# Minibinder design against a Hyphomicrobium ASCH domain-containing protein

Target, the ASCH domain-containing protein from Hyphomicrobium: MVAINFQAQFVFDIRAGVKTQTIRQTARCKSGDELQLYTGQRTKACELIGTATCAICEPITIADDFLAVRHWRLPAGDAEHIAKIDGFASLAAMRDWFRERYGLPFTGHRIMWHDFKNANGEG

Starting minibinder, 77 residues: MARAELDDLLRQAENARNDWARFIRARDEVFDILQEQGNEEGIRALLRIFTRSDYQDIEKFRPPLIRIIEAARRAAR

Every structure and effect described here comes from computational prediction, not from measurement.

Trial 1. The binder receives D28S+R52Q. In helix 2, D28 forms a salt bridge with target R70; in helix 3, R52 pairs with target D78 and rests against target H81. The modelled interaction gets much weaker, and the starting design remains the parent sequence. S28 only grazes target R70, and Q52 keeps just the contact with target H81. Losing two charge pairs probably explains the drop, though their shares cannot be separated.

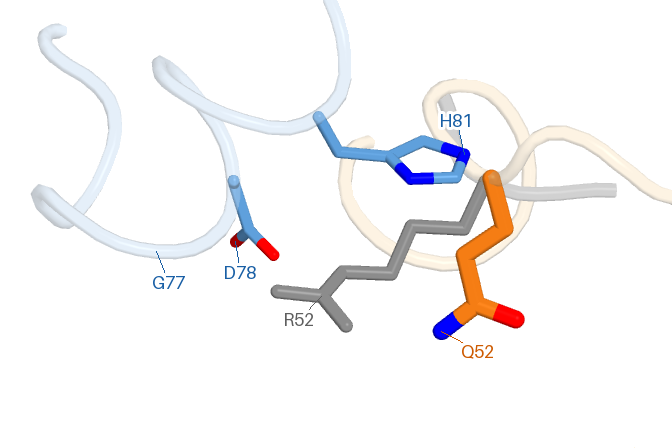
R52Q beside target G77, D78 and H81, with the old side chain gray, the new one orange and target residues blue. Here and below, any dashes link polar atoms that lie close in one sampled model; the discussion ignores those that don't recur across predictions.

Trial 2. F31L+F50Y alters two binder phenylalanines: F31 in helix 2 lies against target R70, while F50 in helix 3 touches target I56 and hydrogen bonds through its backbone to target R110. The pair ranks worse and is dropped. L31 shifts to target W72, and Y50 keeps both contacts. Either the lost ring or the added hydroxyl could be responsible.

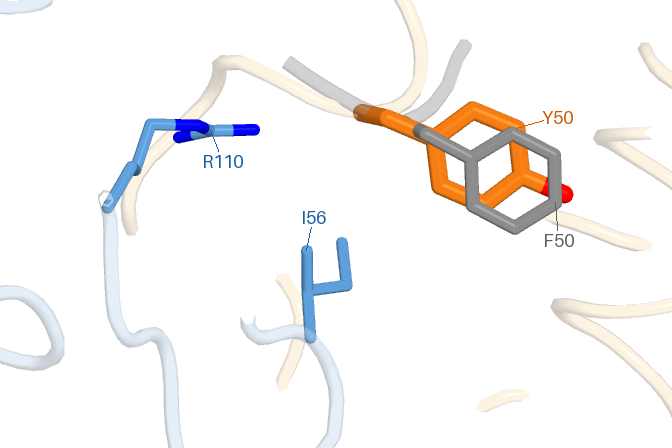
F50Y with target I56 and R110.

Trial 3. T51I+Y55P replaces a helix 3 threonine touching target I82 and a loop tyrosine touching target A55, I56 and M112. The result is a better predicted binder and becomes the parent sequence. I51 reaches target L74 as well as I82, while P55 sits against target T20, M112 and H114. Isoleucine plausibly suits its nonpolar neighbors, and proline may steady the loop, but neither is tested alone.

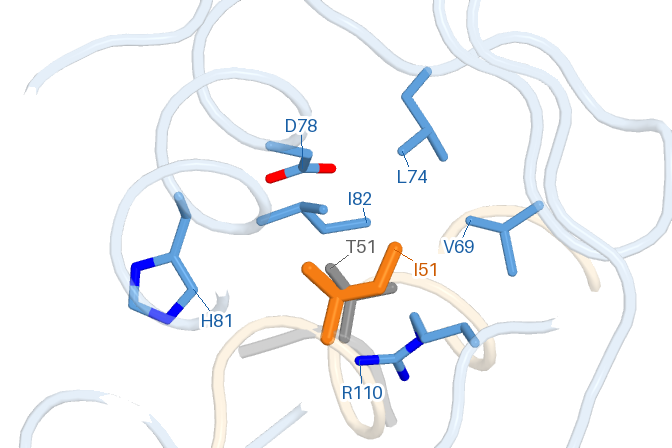
T51I among target V69, L74, H81 and I82.

Trial 4. D28Y+I51M changes the binder aspartate paired with target R70 and the isoleucine against target L74 and I82. The variant ranks far worse and is discarded. The prediction cannot place the binder reliably, so there are no new contacts to interpret. Both substitutions at D28 so far accompany large losses, which suggests, without proving, that its salt bridge matters.

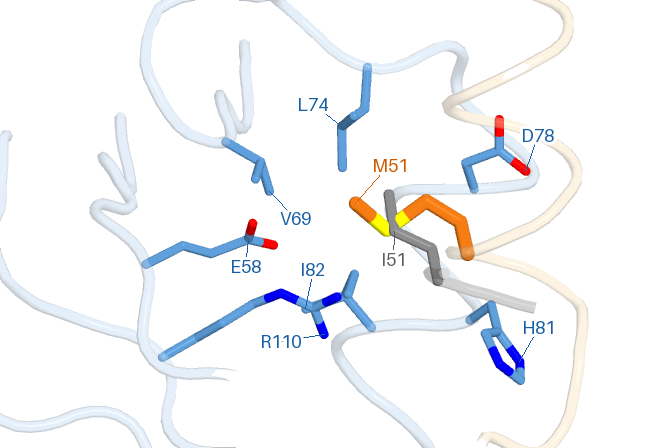
I51M with target L74, H81 and I82.

Trial 5. In I24V+E40K, the helix 2 isoleucine starts out touching target S31 and I56, and the helix 3 glutamate lies against target W72. The combination is computed to be unfavorable and is not kept. V24 reaches only target S31, while K40 still meets target W72. Reduced packing may contribute, as may a new positive charge near an arginine-bearing stretch of the target.

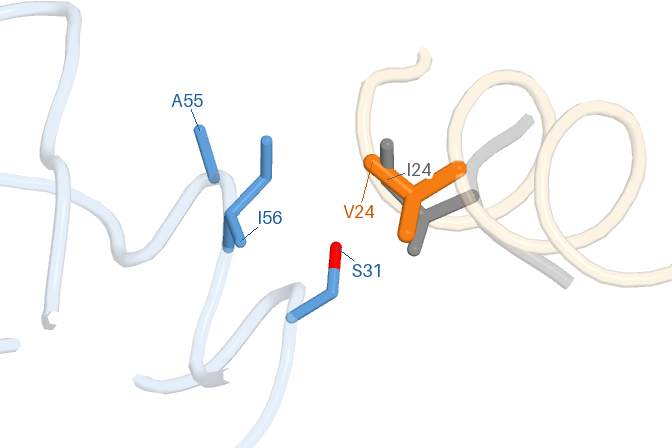
I24V near target S31, A55 and I56.

Trial 6. R27Y replaces a helix 2 arginine that forms a salt bridge with target E58 but also lies close to the positive target R70. The modelled interaction gets stronger, and Y27 joins the parent sequence. The tyrosine hydrogen bonds to both target residues and lies along target R70. It likely relieves charge repulsion while preserving a polar contact and adding an aromatic surface.

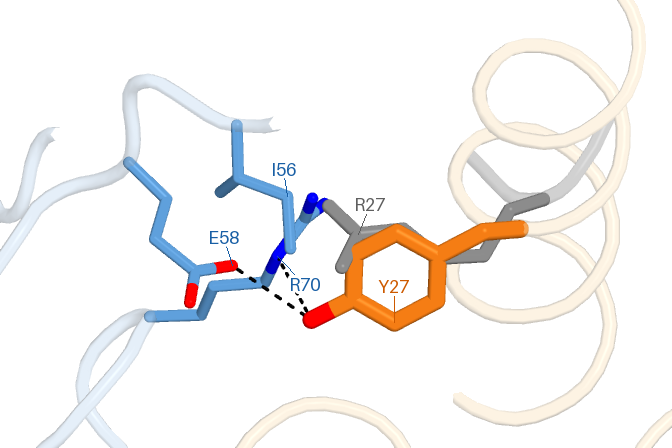
R27Y with target I56, E58 and R70.

Trial 7. R44F+R52Y exchanges two helix 3 arginines. R44 touches target W72, while R52 pairs with target D78, contacts target H81 and hydrogen bonds to the backbone of target G77. The change is computed to be favorable, and both substitutions carry forward. F44 spreads across target W72, L74 and P75; Y52 lies against target D78 and H81, hydrogen bonding to the aspartate. Broader aromatic packing may outweigh the lost charge pair, though the credit belongs to the combination.

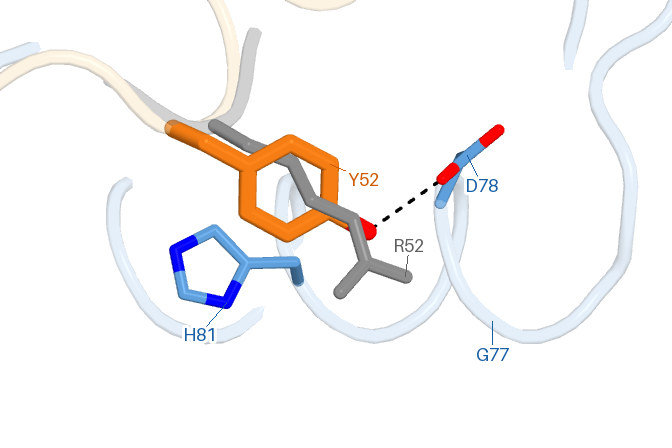
R52Y beside target G77, D78 and H81.

Trial 8. F31A+F50Y acts on binder F31, now spanning target R70 and W72, and binder F50, now against target A55, I56 and M112. This is a much poorer predicted binder, so the parent sequence stands. A31 makes no lasting contact, and Y50 retains only target I56, losing the backbone hydrogen bond to target R110. Binder Q35 and F44 also lose hold of target W72. Two patches appear to loosen at once.

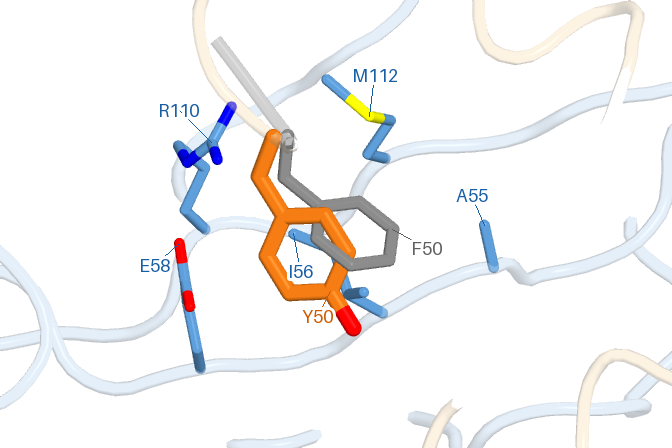
F50Y among target A55, I56, E58, R110 and M112.

Trial 9. F31A+A71E removes the ring lying on target R70 and W72 and changes a helix 4 alanine that has no stable target contact. Together they are expected to hurt, and neither is retained. A31 merely brushes target W72, and E71 stays off the interface. The missing ring is the likelier cause, although an indirect effect of E71 is possible.

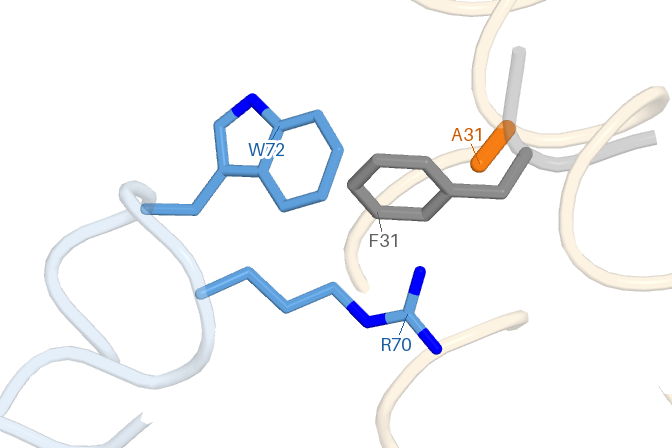
F31A with target R70 and W72.

Trial 10. F50Y alone adds a hydroxyl to the binder ring that contacts target A55, I56 and M112. It ranks worse, so phenylalanine stays. Y50 keeps target I56 and M112 and the backbone hydrogen bond to target R110, but loses target A55. This largely nonpolar patch probably accommodates a hydroxyl poorly, which could also explain part of trials 2 and 8.

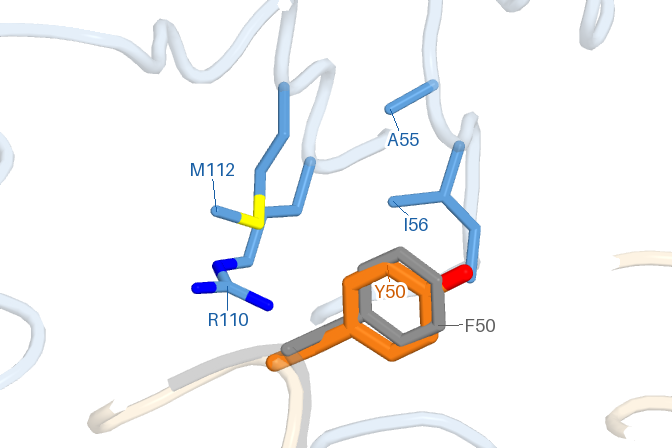
F50Y beside target A55, I56, R110 and M112.

Trial 11. W20V shrinks a helix 2 tryptophan that rests on target A55 and hydrogen bonds to that residue's backbone and to target S31. Predicted binding is essentially unchanged, and the parent sequence keeps W20. V20 still touches target A55 without the hydrogen bonds, while binder I24 gains contact with target I56. Those bonds seem either to add little or to be offset by the new packing.

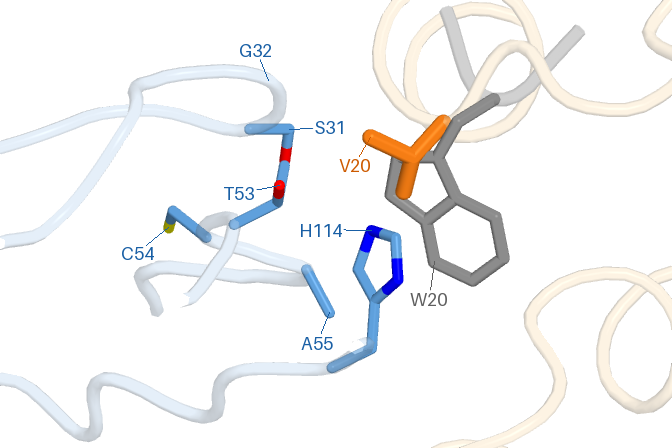
W20V near target S31, C54, A55 and H114.

Trial 12. W20V+V30A again replaces the tryptophan at target S31 and A55, and also trims a helix 2 valine with no persistent target contact. The modelled interaction weakens, and the pair is set aside. V20 now only skims target H114, and A30 remains off the interface. Since W20V alone is neutral, V30A or the combination is implicated, perhaps through looser packing within the binder.

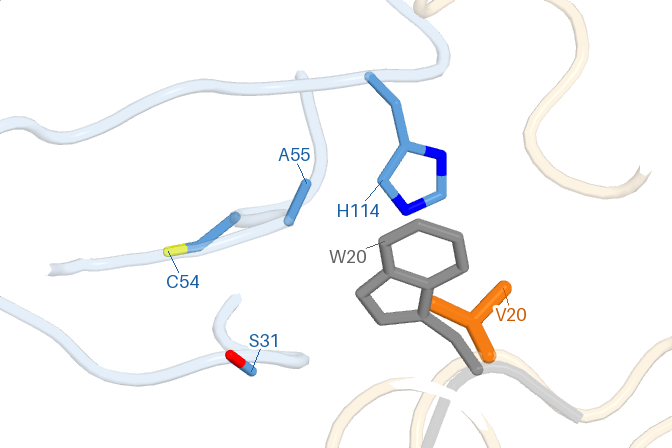
W20V with target S31, C54, A55 and H114.

Trial 13. Q35E+D57S changes a helix 2 glutamine hydrogen bonded to target W72 and a loop aspartate with no regular target partner. The variant is a poorer predicted binder and is not adopted. E35 keeps the hydrogen bond and adds packing against target W72, while S57 makes marginal contact with target H114. These contacts do not explain the loss.

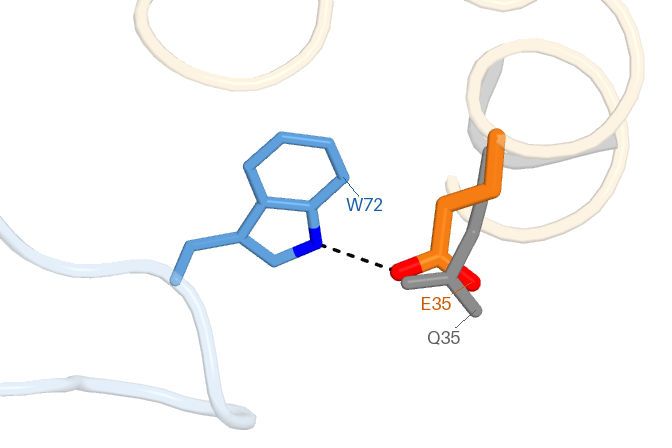
Q35E beside target W72.

Trial 14. A45D+F50Y alters a helix 3 alanine outside the interface and the phenylalanine on target A55, I56 and M112. The pair is computed to be unfavorable, leaving the parent sequence in place. D45 finds no target partner, and Y50 packs against target I56 alone, with its backbone hydrogen bond intact. F50Y is already expected to hurt by itself, so A45D need not contribute.

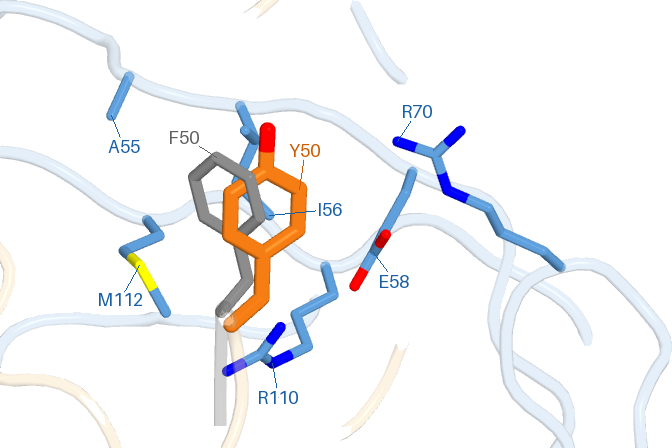
F50Y with target A55, I56, R110 and M112.

Trial 15. F31V+F61Q replaces the binder ring on target R70 and W72 and a helix 4 phenylalanine that scarcely reaches target M112. It ranks worse and is dropped. V31 still touches both partners, but binder Q35 and E40 lose target W72, and binder L47 loses target R70. Q61 has no stable target contact. Valine may support this patch less well, or glutamine may disturb the binder's own packing.

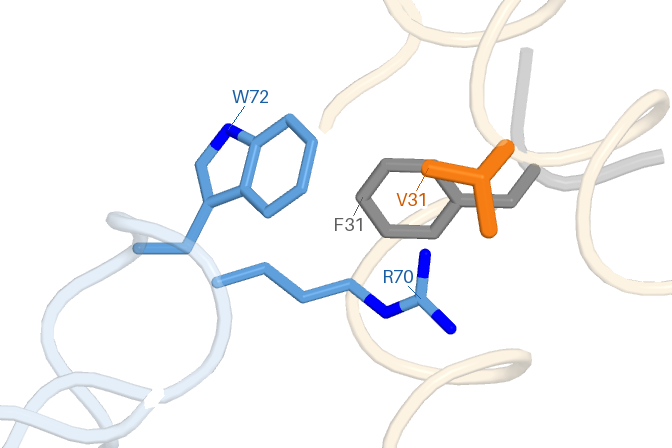
F31V with target R70 and W72.

Trial 16. Q35E alone places a negative charge at the binder position hydrogen bonded to target W72. The variant ranks about level with the parent sequence, which keeps Q35. E35 preserves the bond and packs against the indole, while binder Y27 and L47 lose packing with target R70. Glutamate seems tolerated, pointing to D57S or the combination as the cause in trial 13.

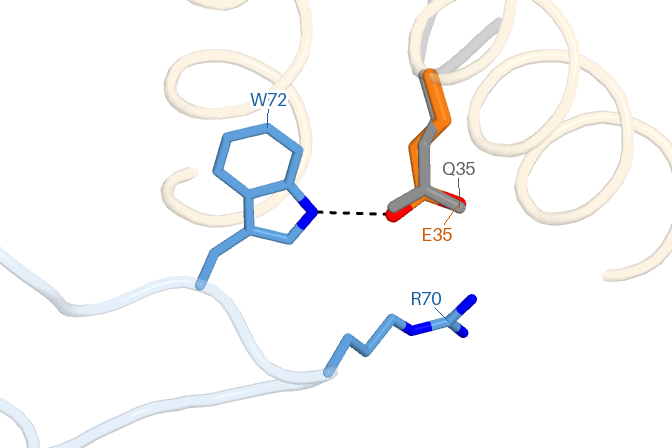
Q35E near target R70 and W72.

The best design is that of trial 7, carrying R27Y+R44F+T51I+R52Y+Y55P. It is a far better predicted binder than the start, and its interface is modelled with confidence.

Final sequence: MARAELDDLLRQAENARNDWARFIRAYDEVFDILQEQGNEEGIFALLRIFIYSDPQDIEKFRPPLIRIIEAARRAAR

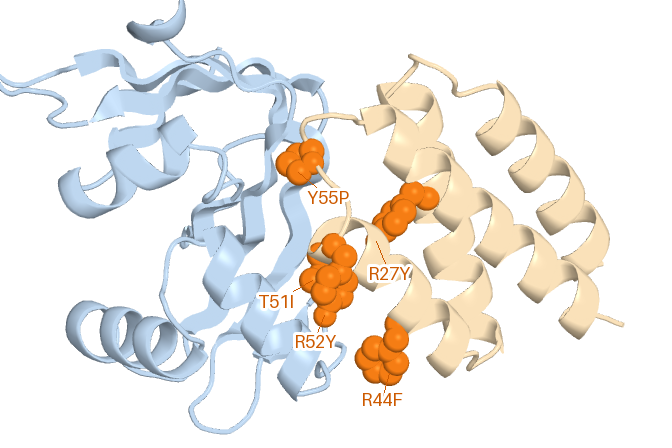
The final complex, with the target pale blue, the binder pale orange and side chains that differ from the start as orange spheres.

The predictions favor a binder that covers target R70 and W72 with aromatic rings and offers the arginine an acid. In helix 2, that means Y27, D28 and F31, although only Y27 is supported by a single substitution. In helix 3, they favor F44 over target W72, L74 and P75; F50 on target A55, I56 and M112; nonpolar I51 against target L74 and I82; and Y52, able both to pack and to hydrogen bond, at target D78 and H81. Binder P55 extends the interface to target T20, M112 and H114. The gains at binder positions 44 and 52, and at 51 and 55, are known only as pairs.

Binder position 20 tolerates valine, and position 35 tolerates glutamate. The predictions argue most directly against arginine at 27, beside target R70, and tyrosine at 50. Paired substitutions also suggest keeping the acid at 28 and the ring at 31, and caution against assuming that residues off the interface, such as binder V30 and D57, are free to change.